The target is human calcium homeostasis endoplasmic reticulum protein (CHERP): ETQLDMNEFDNLLQPIIDTCTKDAISAGKNWMFSNAKSPPHCELMAGHLRNRITADGAHFELRLHLIYLINDVLHHCQRKQARELLAALQKVVVPIYCTSFLAVEEDKQQKIARLLQLWEKNGYFDDSIIQQLQSPALGLG

The starting antibody Fv, with heavy (H:) and light (L:) chains each numbered sequentially, is: VH: EVQLVQSGAEVKKPGESLRISCKGSGYTFTSYYMHWVRQAPGQGLEWMGGINPSGGRTGYNQKFKGRVTISADKSISTAYLQWSSLKASDTAMYYCARDFWSGYEDYFDYWGQGTLVTVSS VL: AIQLTQSPSSLSASVGDRVTITCRASESVSYMHWYLQKPGQSPQLLIYDASDRATGVPDRFSGSGSGTDFTLKISRVEAEDVGVYYCQQYDDYPLTFGQGTKVEIK

Computed backbone of the complex, before any changes:
């Protein structure tokens, strides 16, 4: 049976949203790895992040700071060869990125686009996903 | 302007204790991790450990764990590196370095001028 | 620990030469940085995230690479570029530096 303590998850996400300190990001990432017990567990965590980030009315700092968490998780997935958690994030990254990118103007778009450059360099996503991220309106379409 | 000013050079004997300091100015001290980096004579750079001055959480290179203590006094914006019992092999230049955190990456953007510690009988 | 091996260990260049320094990591690295330590000085940040120049760094310095292979280039070396260049990874603790590449200007 696939169950996660989503209250605990949200309690770790809130400091990331509020202040985005290195310690807060690390705590959220460590929790996700501790609970990455099966593909359904990974998909629940990834889906929760998608839901929080793409929610109508989510403010930019929430979206950006949770994308920074996703970035740290992607990095550690590659280092630990955690294919299941990586695959779960790959399924949600297009709506996450594209919604966040399209919601803001040039200054804030540049902050998000710098992460796309890193993700391309590190090979976290295949060409199909990268093409969607590079054309955000099409990615959502 | 960001400055990291370290305490002056030290000449010590084996077995003596020592605390050296690194004072940060021109920025919010508690918003940045501080690291200590060692450079033995004629050798390269070696990370010793770091501290989050906000809460005092430390992390150490295993090589130096138990040999040194890293601490900070946020009320005076100062980080410390301390030995309870120096060895001759502790002879080195010691740098503090500020850790810039962008939200996804870290790098050492400012360094102190270094503190030379000489340990000899 | 992630081991970083630089090549060459030292080099001597004339002003105007192109200099290439490499850093090979024992495993894939996402966060690679370069520092320059000029004679008698503390290290200073030169390049972060493999290719981004730090504030005030001249454009003759460039960085590239990903995975395990990283390169620092000086397109036209100047007398002030003398010193020891270090690569450094921030992917995993303990943080590690390459052994350094000493650049002399003849």
């Amino acid at each position: 049976e696939t169950q996660l303590d989503m209250n605990e998850f949200d309690n770790l996400l809130q400091p990331i949203i509020d202040t985005c300190t290195k310690d807060a990001i690390s705590a959220g990432k460590n929790w996700m790895f501790s609970n990455a017990k099966s593909p359904p567990h990974c998909e629940l965590m990834a889906g929760h992040l998608r839901n929080r980030i793409t929610a109508d009315g989510a403010h930019f700092e929430l979206r950006l700071h949770l994308i920074y968490l996703i970035n740290d998780v992607l990095h550690h997935c590659q280092r630990k060869q955690a294919r299941e958690l990586l695959a779960a994030l790959q399924k949600v990254v297009v709506p996450i990125y594209c919604t966040s990118f399209l919601a803001v103007e040039e200054d804030k778009q540049q902050k998000i686009a710098r992460l796309l450059q890193l993700w391309e360099k590190n090979g976290y996503f295949d060409d199909s996903i990268i093409q969607q991220l590079q054309s955000p309106a099409l990615g959502l379409g | 302007e960001v400055q990291l000013v370290q305490s002056g050079a030290e000449v010590k004997k084996p077995g003596e204790s020592l605390r050296i300091s690194c004072k940060g100015s021109g920025y919010t001290f508690t918003s940045y991790y501080m690291h200590w980096v060692r450079q033995a004579p004629g050798q390269g750079l070696e990370w010793m450990g770091g501290i989050n001055p906000s809460g005092g959480r430390t992390g150490y290179n295993q090589k130096f764990k138990g040999r040194v203590t890293i601490s900070a006094d946020k009320s005076i914006s100062t980080a410390y590196l301390q030995w309870s019992s120096l060895k001759a092999s502790d002879t080195a230049m010691y740098y503090c370095a500020r850790d810039f955190w962008s939200g996804y990456e870290d790098y050492f953007d400012y360094w102190g001028q270094g503190t030379l510690v000489t340990v000899s009988s | 620990a992630i081991q970083l091996t630089q090549s060459p260990s030292s080099l001597s260049a004339s002003v105007g030469d192109r200099v290439t320094i490499t850093c090979r990591a024992s495993e894939s690295v996402s966060y690679m940085h370069w520092y320059l330590q000029k004679p008698g000085q503390s290290p200073q940040l030169l390049i972060y995230d493999a290719s981004d120049r730090a504030t005030g760094v001249p454009d003759r310095f460039s960085g590239s690479g990903s995975g395990t292979d990283f390169t620092l280039k000086i397109s036209r070396v100047e007398a002030e570029d003398v010193g020891v260049y270090y690569c450094q990874q921030y992917d995993d603790y303990p943080l590690t530096f390459g052994q350094g590449t000493k650049v002399e200007i003849k």

All structures here are computed, and the binding outcomes are judged from those models rather than measured.

Q: What follows from W to D at position H:101 together with D to W at position H:106?

A: Predicted binding is greatly reduced, and the pose shifts. In CDR-H3, H:W101 lies against target T21, K22 and I25 and hydrogen bonds to the C20 backbone, whereas aspartate makes no lasting contact. The new H:W106 reaches target K22 and I25 but gives up a salt bridge to K22. Either loss could be responsible.

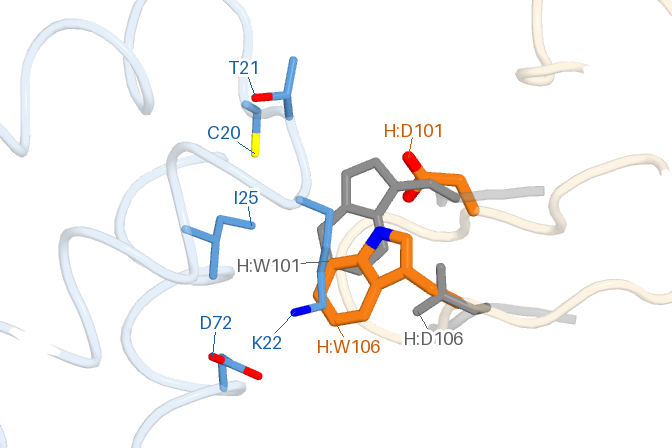
W to D at H:101 and D to W at H:106 near target C20, T21, K22 and I25, with old side chains gray, new ones orange and target residues blue. These views use one predicted model apiece and draw its polar contacts as dashes; a bond that most other predictions lack is treated as absent in the text.

Q: What about W to Q at position H:101 with Y to A at position H:104?

A: This variant underperforms badly in silico. It has no reliable pose, so its contacts cannot be read. H:Y104 normally rests on target Y68, L115 and L118, and removing both aromatic side chains probably strips CDR-H3 of much of its hydrophobic contact.

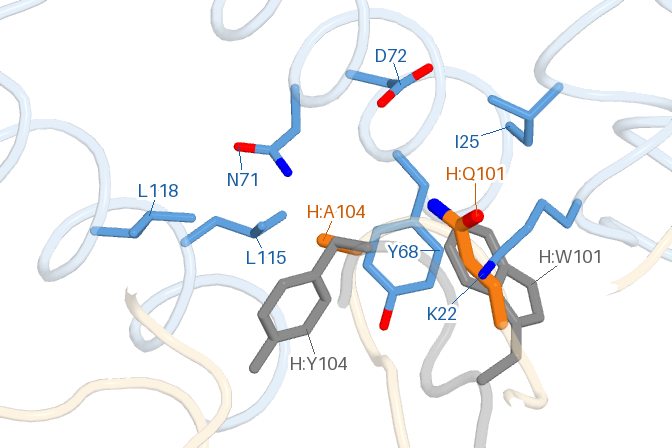
W to Q at H:101 and Y to A at H:104, with target K22, I25, Y68, L115 and L118.

Q: How does S to E at position H:102 fare?

A: Predicted binding is essentially unchanged. The CDR-H3 serine only grazes target Y68, while glutamate forms a salt bridge with target K111. Hydrogen bonds from H:N52 and H:W101 disappear, perhaps offsetting that gain. The starting sequence remains the working design.

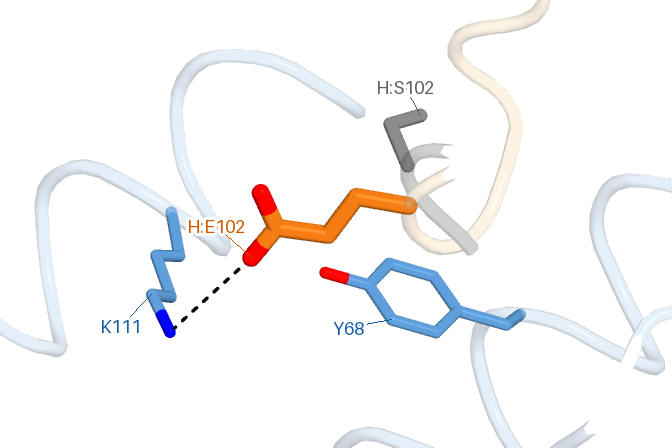
S to E at H:102, with target Y68 and K111.

Q: What if S to E at position H:102 comes with S to N at position L:30?

A: The pair is computed to be favorable, and both changes enter the working design. In CDR-L1, serine hydrogen bonds to target H75 and N122. Asparagine hydrogen bonds to H75, Q78 and Y124, sits against H75 and N122, and adds a backbone hydrogen bond with K121. The glutamate is neutral alone and has no stable contact here, so the amide's wider network probably supplies the gain.

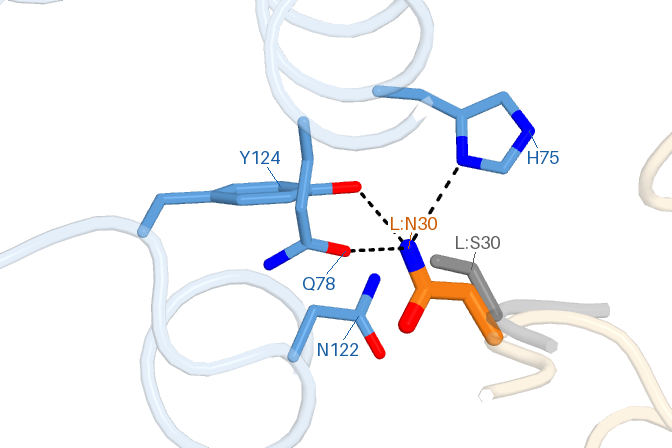
S to N at L:30, with target H75, Q78, N122 and Y124.

Q: What does N to T at position L:30 do?

A: The result is expected to be a weaker binder, so asparagine stays. Threonine touches target L118 and hydrogen bonds to N122, but loses the bonds to H75, Q78 and Y124. Its short, branched side chain seems unable to span those partners as an amide does.

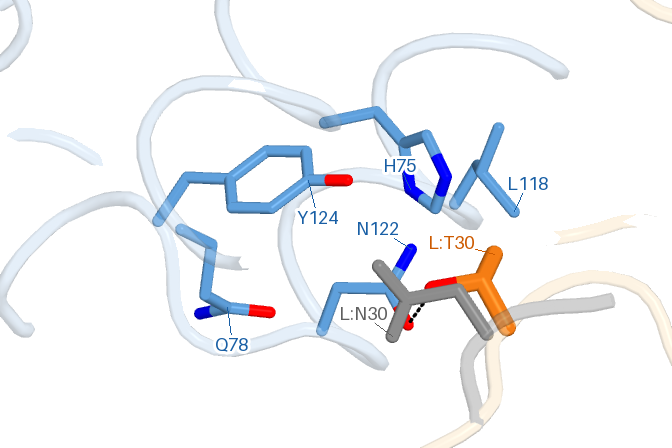
N to T at L:30, with target H75, Q78, L118, N122 and Y124.

Q: How do S to T at position H:31, M to L at position L:32 and Y to W at position L:90 perform together?

A: They are computed to be neutral and are not kept. The first two positions, in CDR-H1 and CDR-L1, make no lasting target contact before or after. In CDR-L3, tryptophan loses tyrosine's hydrogen bond to target K22, while a new backbone hydrogen bond between H:E102 and target Y68 may compensate.

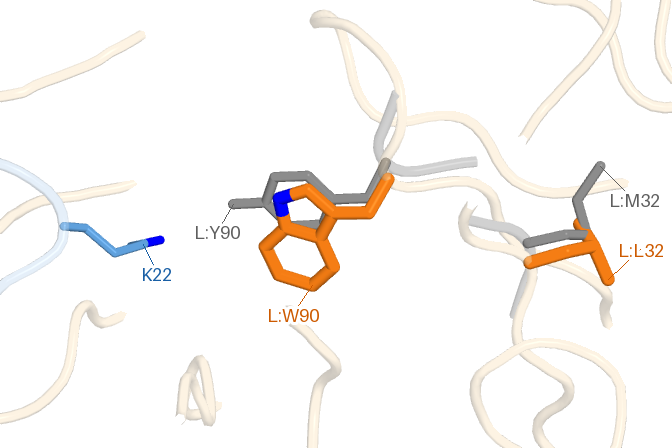
Y to W at L:90 and M to L at L:32, with target K22.

Q: What is the effect of G to A at position H:50?

A: Predicted binding is slightly improved, and alanine joins the working design. Neither residue at this CDR-H2 position engages the target, so the contacts do not explain the gain.

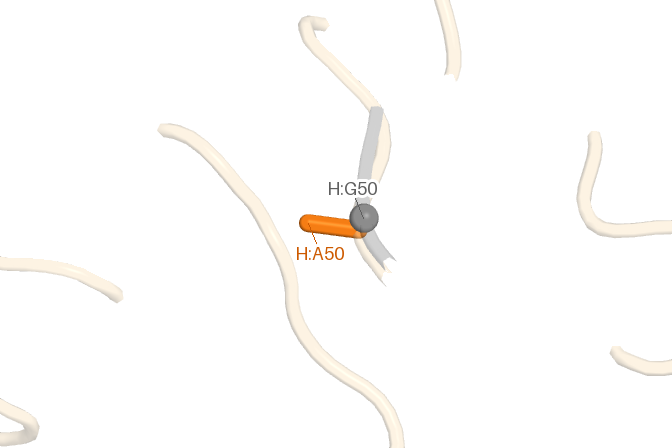
G to A at H:50, with no target residue near enough to show.

Q: What does M to L at position L:32 do alone?

A: It performs about level with the working design in silico, and methionine stays. Neither side chain holds a target contact. Elsewhere, H:W101 loses some packing and H:E105 loses a salt bridge to target R114, at no evident cost.

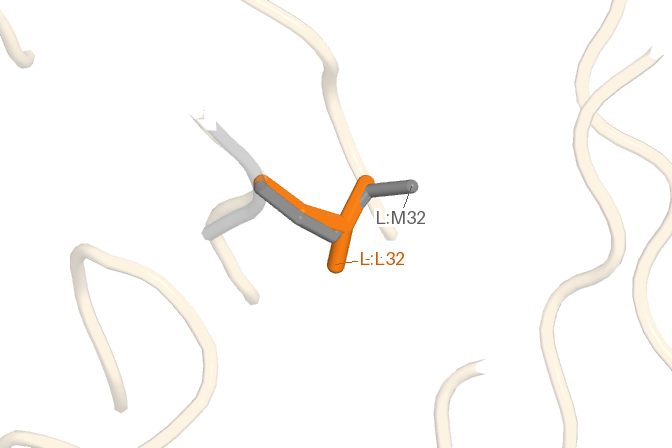
M to L at L:32, with no target residue close by.

Q: How does S to Q at position L:28 turn out?

A: It slightly outperforms the working design in silico and is carried forward. This CDR-L1 serine only brushes target R79, whereas glutamine hydrogen bonds to target Q78 and the N122 backbone. Its extra length probably lets a second amide reach the polar patch that L:N30 occupies.

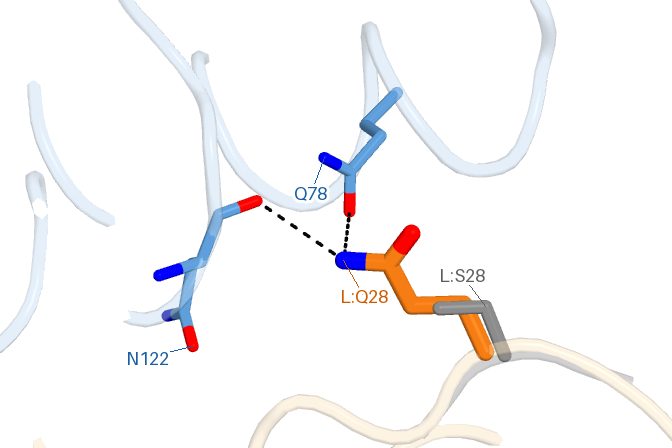
S to Q at L:28, with target Q78 and N122.

Q: What comes of a trial combining R to T at position H:57, M to L at position L:32 and Y to W at position L:90?

A: Predicted binding is about the same, and none is adopted. Threonine removes a CDR-H2 salt bridge to target D23, tryptophan drops the hydrogen bond to target K22, and leucine stays out of contact. New bonds from H:E105 and L:Y48 to target R114 may balance the losses.

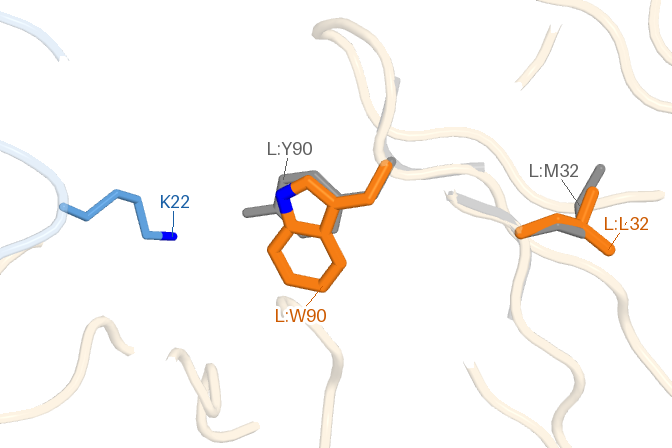
Y to W at L:90 and M to L at L:32, shown with target K22.

Q: What happens with D to E at position H:106?

A: The change is computed to be neutral, so aspartate remains. Both acids form a salt bridge with target K22, and glutamate also lies against it, though the L:Y90 hydrogen bond is lost. Charge appears to matter more than length here.

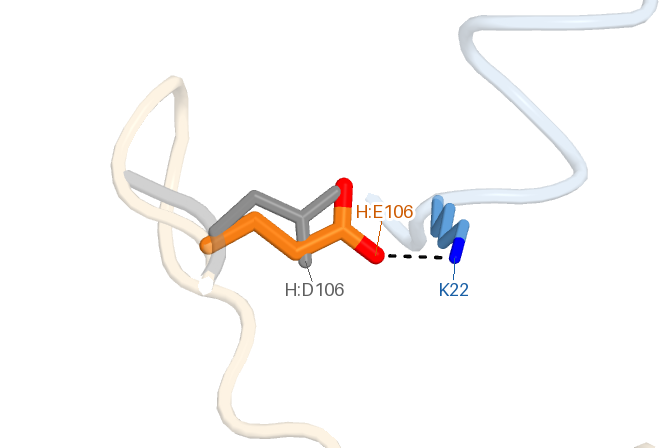
D to E at H:106, with target K22.

Q: What about M to I at position H:34 with D to N at position L:52?

A: This is expected to be a comparable binder, and neither change is kept. Position H:34 in CDR-H1 has no stable contact either way. In CDR-L2, asparagine gives up the salt bridge to target R114, which may be dispensable or offset by one gained between L:D49 and target K121.

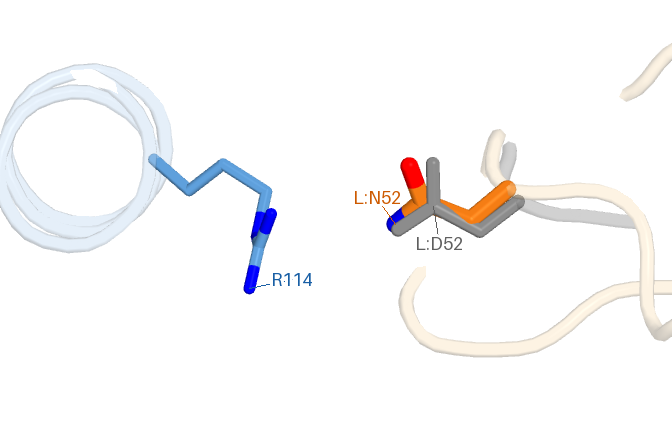
D to N at L:52, with target R114.

Q: How does Y to W at position L:90 fare by itself?

A: Predicted binding is effectively unchanged, and tyrosine stays. Lacking the hydroxyl, tryptophan merely skims target K22. H:W101 loses packing while H:Y104 and H:E105 gain bonds to target R114, suggesting an even trade.

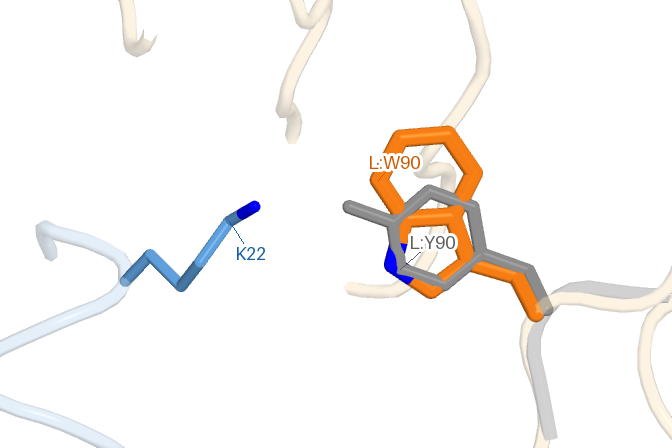
Y to W at L:90, with target K22.

Q: What results from D to Q at position H:99?

A: It is computed to be unfavorable and is discarded. The CDR-H3 aspartate forms a salt bridge with target K22, which neutral glutamine hardly reaches. Losing that charge pair is the likely cause, although hydrogen bonds from L:Y90 and L:Q28 also vanish.

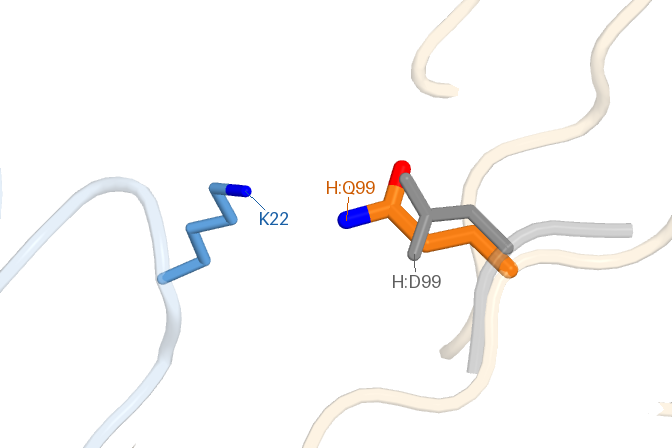
D to Q at H:99, with target K22.

The best design overall carries H:A50, H:E102, L:Q28 and L:N30, and is expected to be a much stronger binder than the start: VH: EVQLVQSGAEVKKPGESLRISCKGSGYTFTSYYMHWVRQAPGQGLEWMGAINPSGGRTGYNQKFKGRVTISADKSISTAYLQWSSLKASDTAMYYCARDFWEGYEDYFDYWGQGTLVTVSS VL: AIQLTQSPSSLSASVGDRVTITCRASEQVNYMHWYLQKPGQSPQLLIYDASDRATGVPDRFSGSGSGTDFTLKISRVEAEDVGVYYCQQYDDYPLTFGQGTKVEIK

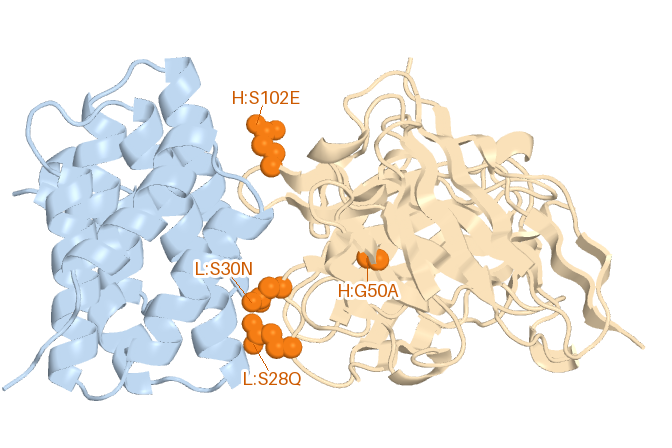
The final complex, with the target pale blue, the binder pale orange and the changed side chains as orange spheres.

Against this target, the predictions favor a CDR-H3 that combines acids with aromatic rings. H:D99 and either acid at H:106 pair with target K22, H:W101 covers C20 through K22 and I25, and H:Y104 covers Y68, L115 and L118, though the rings are tested only in paired changes. In CDR-L1, the models prefer amides, with asparagine at L:30 and, more modestly, glutamine at L:28 engaging the target patch of H75, Q78, N122 and Y124. Acids at L:27, L:91 and L:92 pair with target R79, and H:Y33 and H:N52 hydrogen bond to target D23, but no trial varies them.

The changes tried at H:57, L:32, L:52 and L:90 are tolerated without predicted benefit. The predictions argue against neutralizing H:99, placing threonine at L:30, exchanging the residues at H:101 and H:106, or removing the rings at H:101 and H:104 together.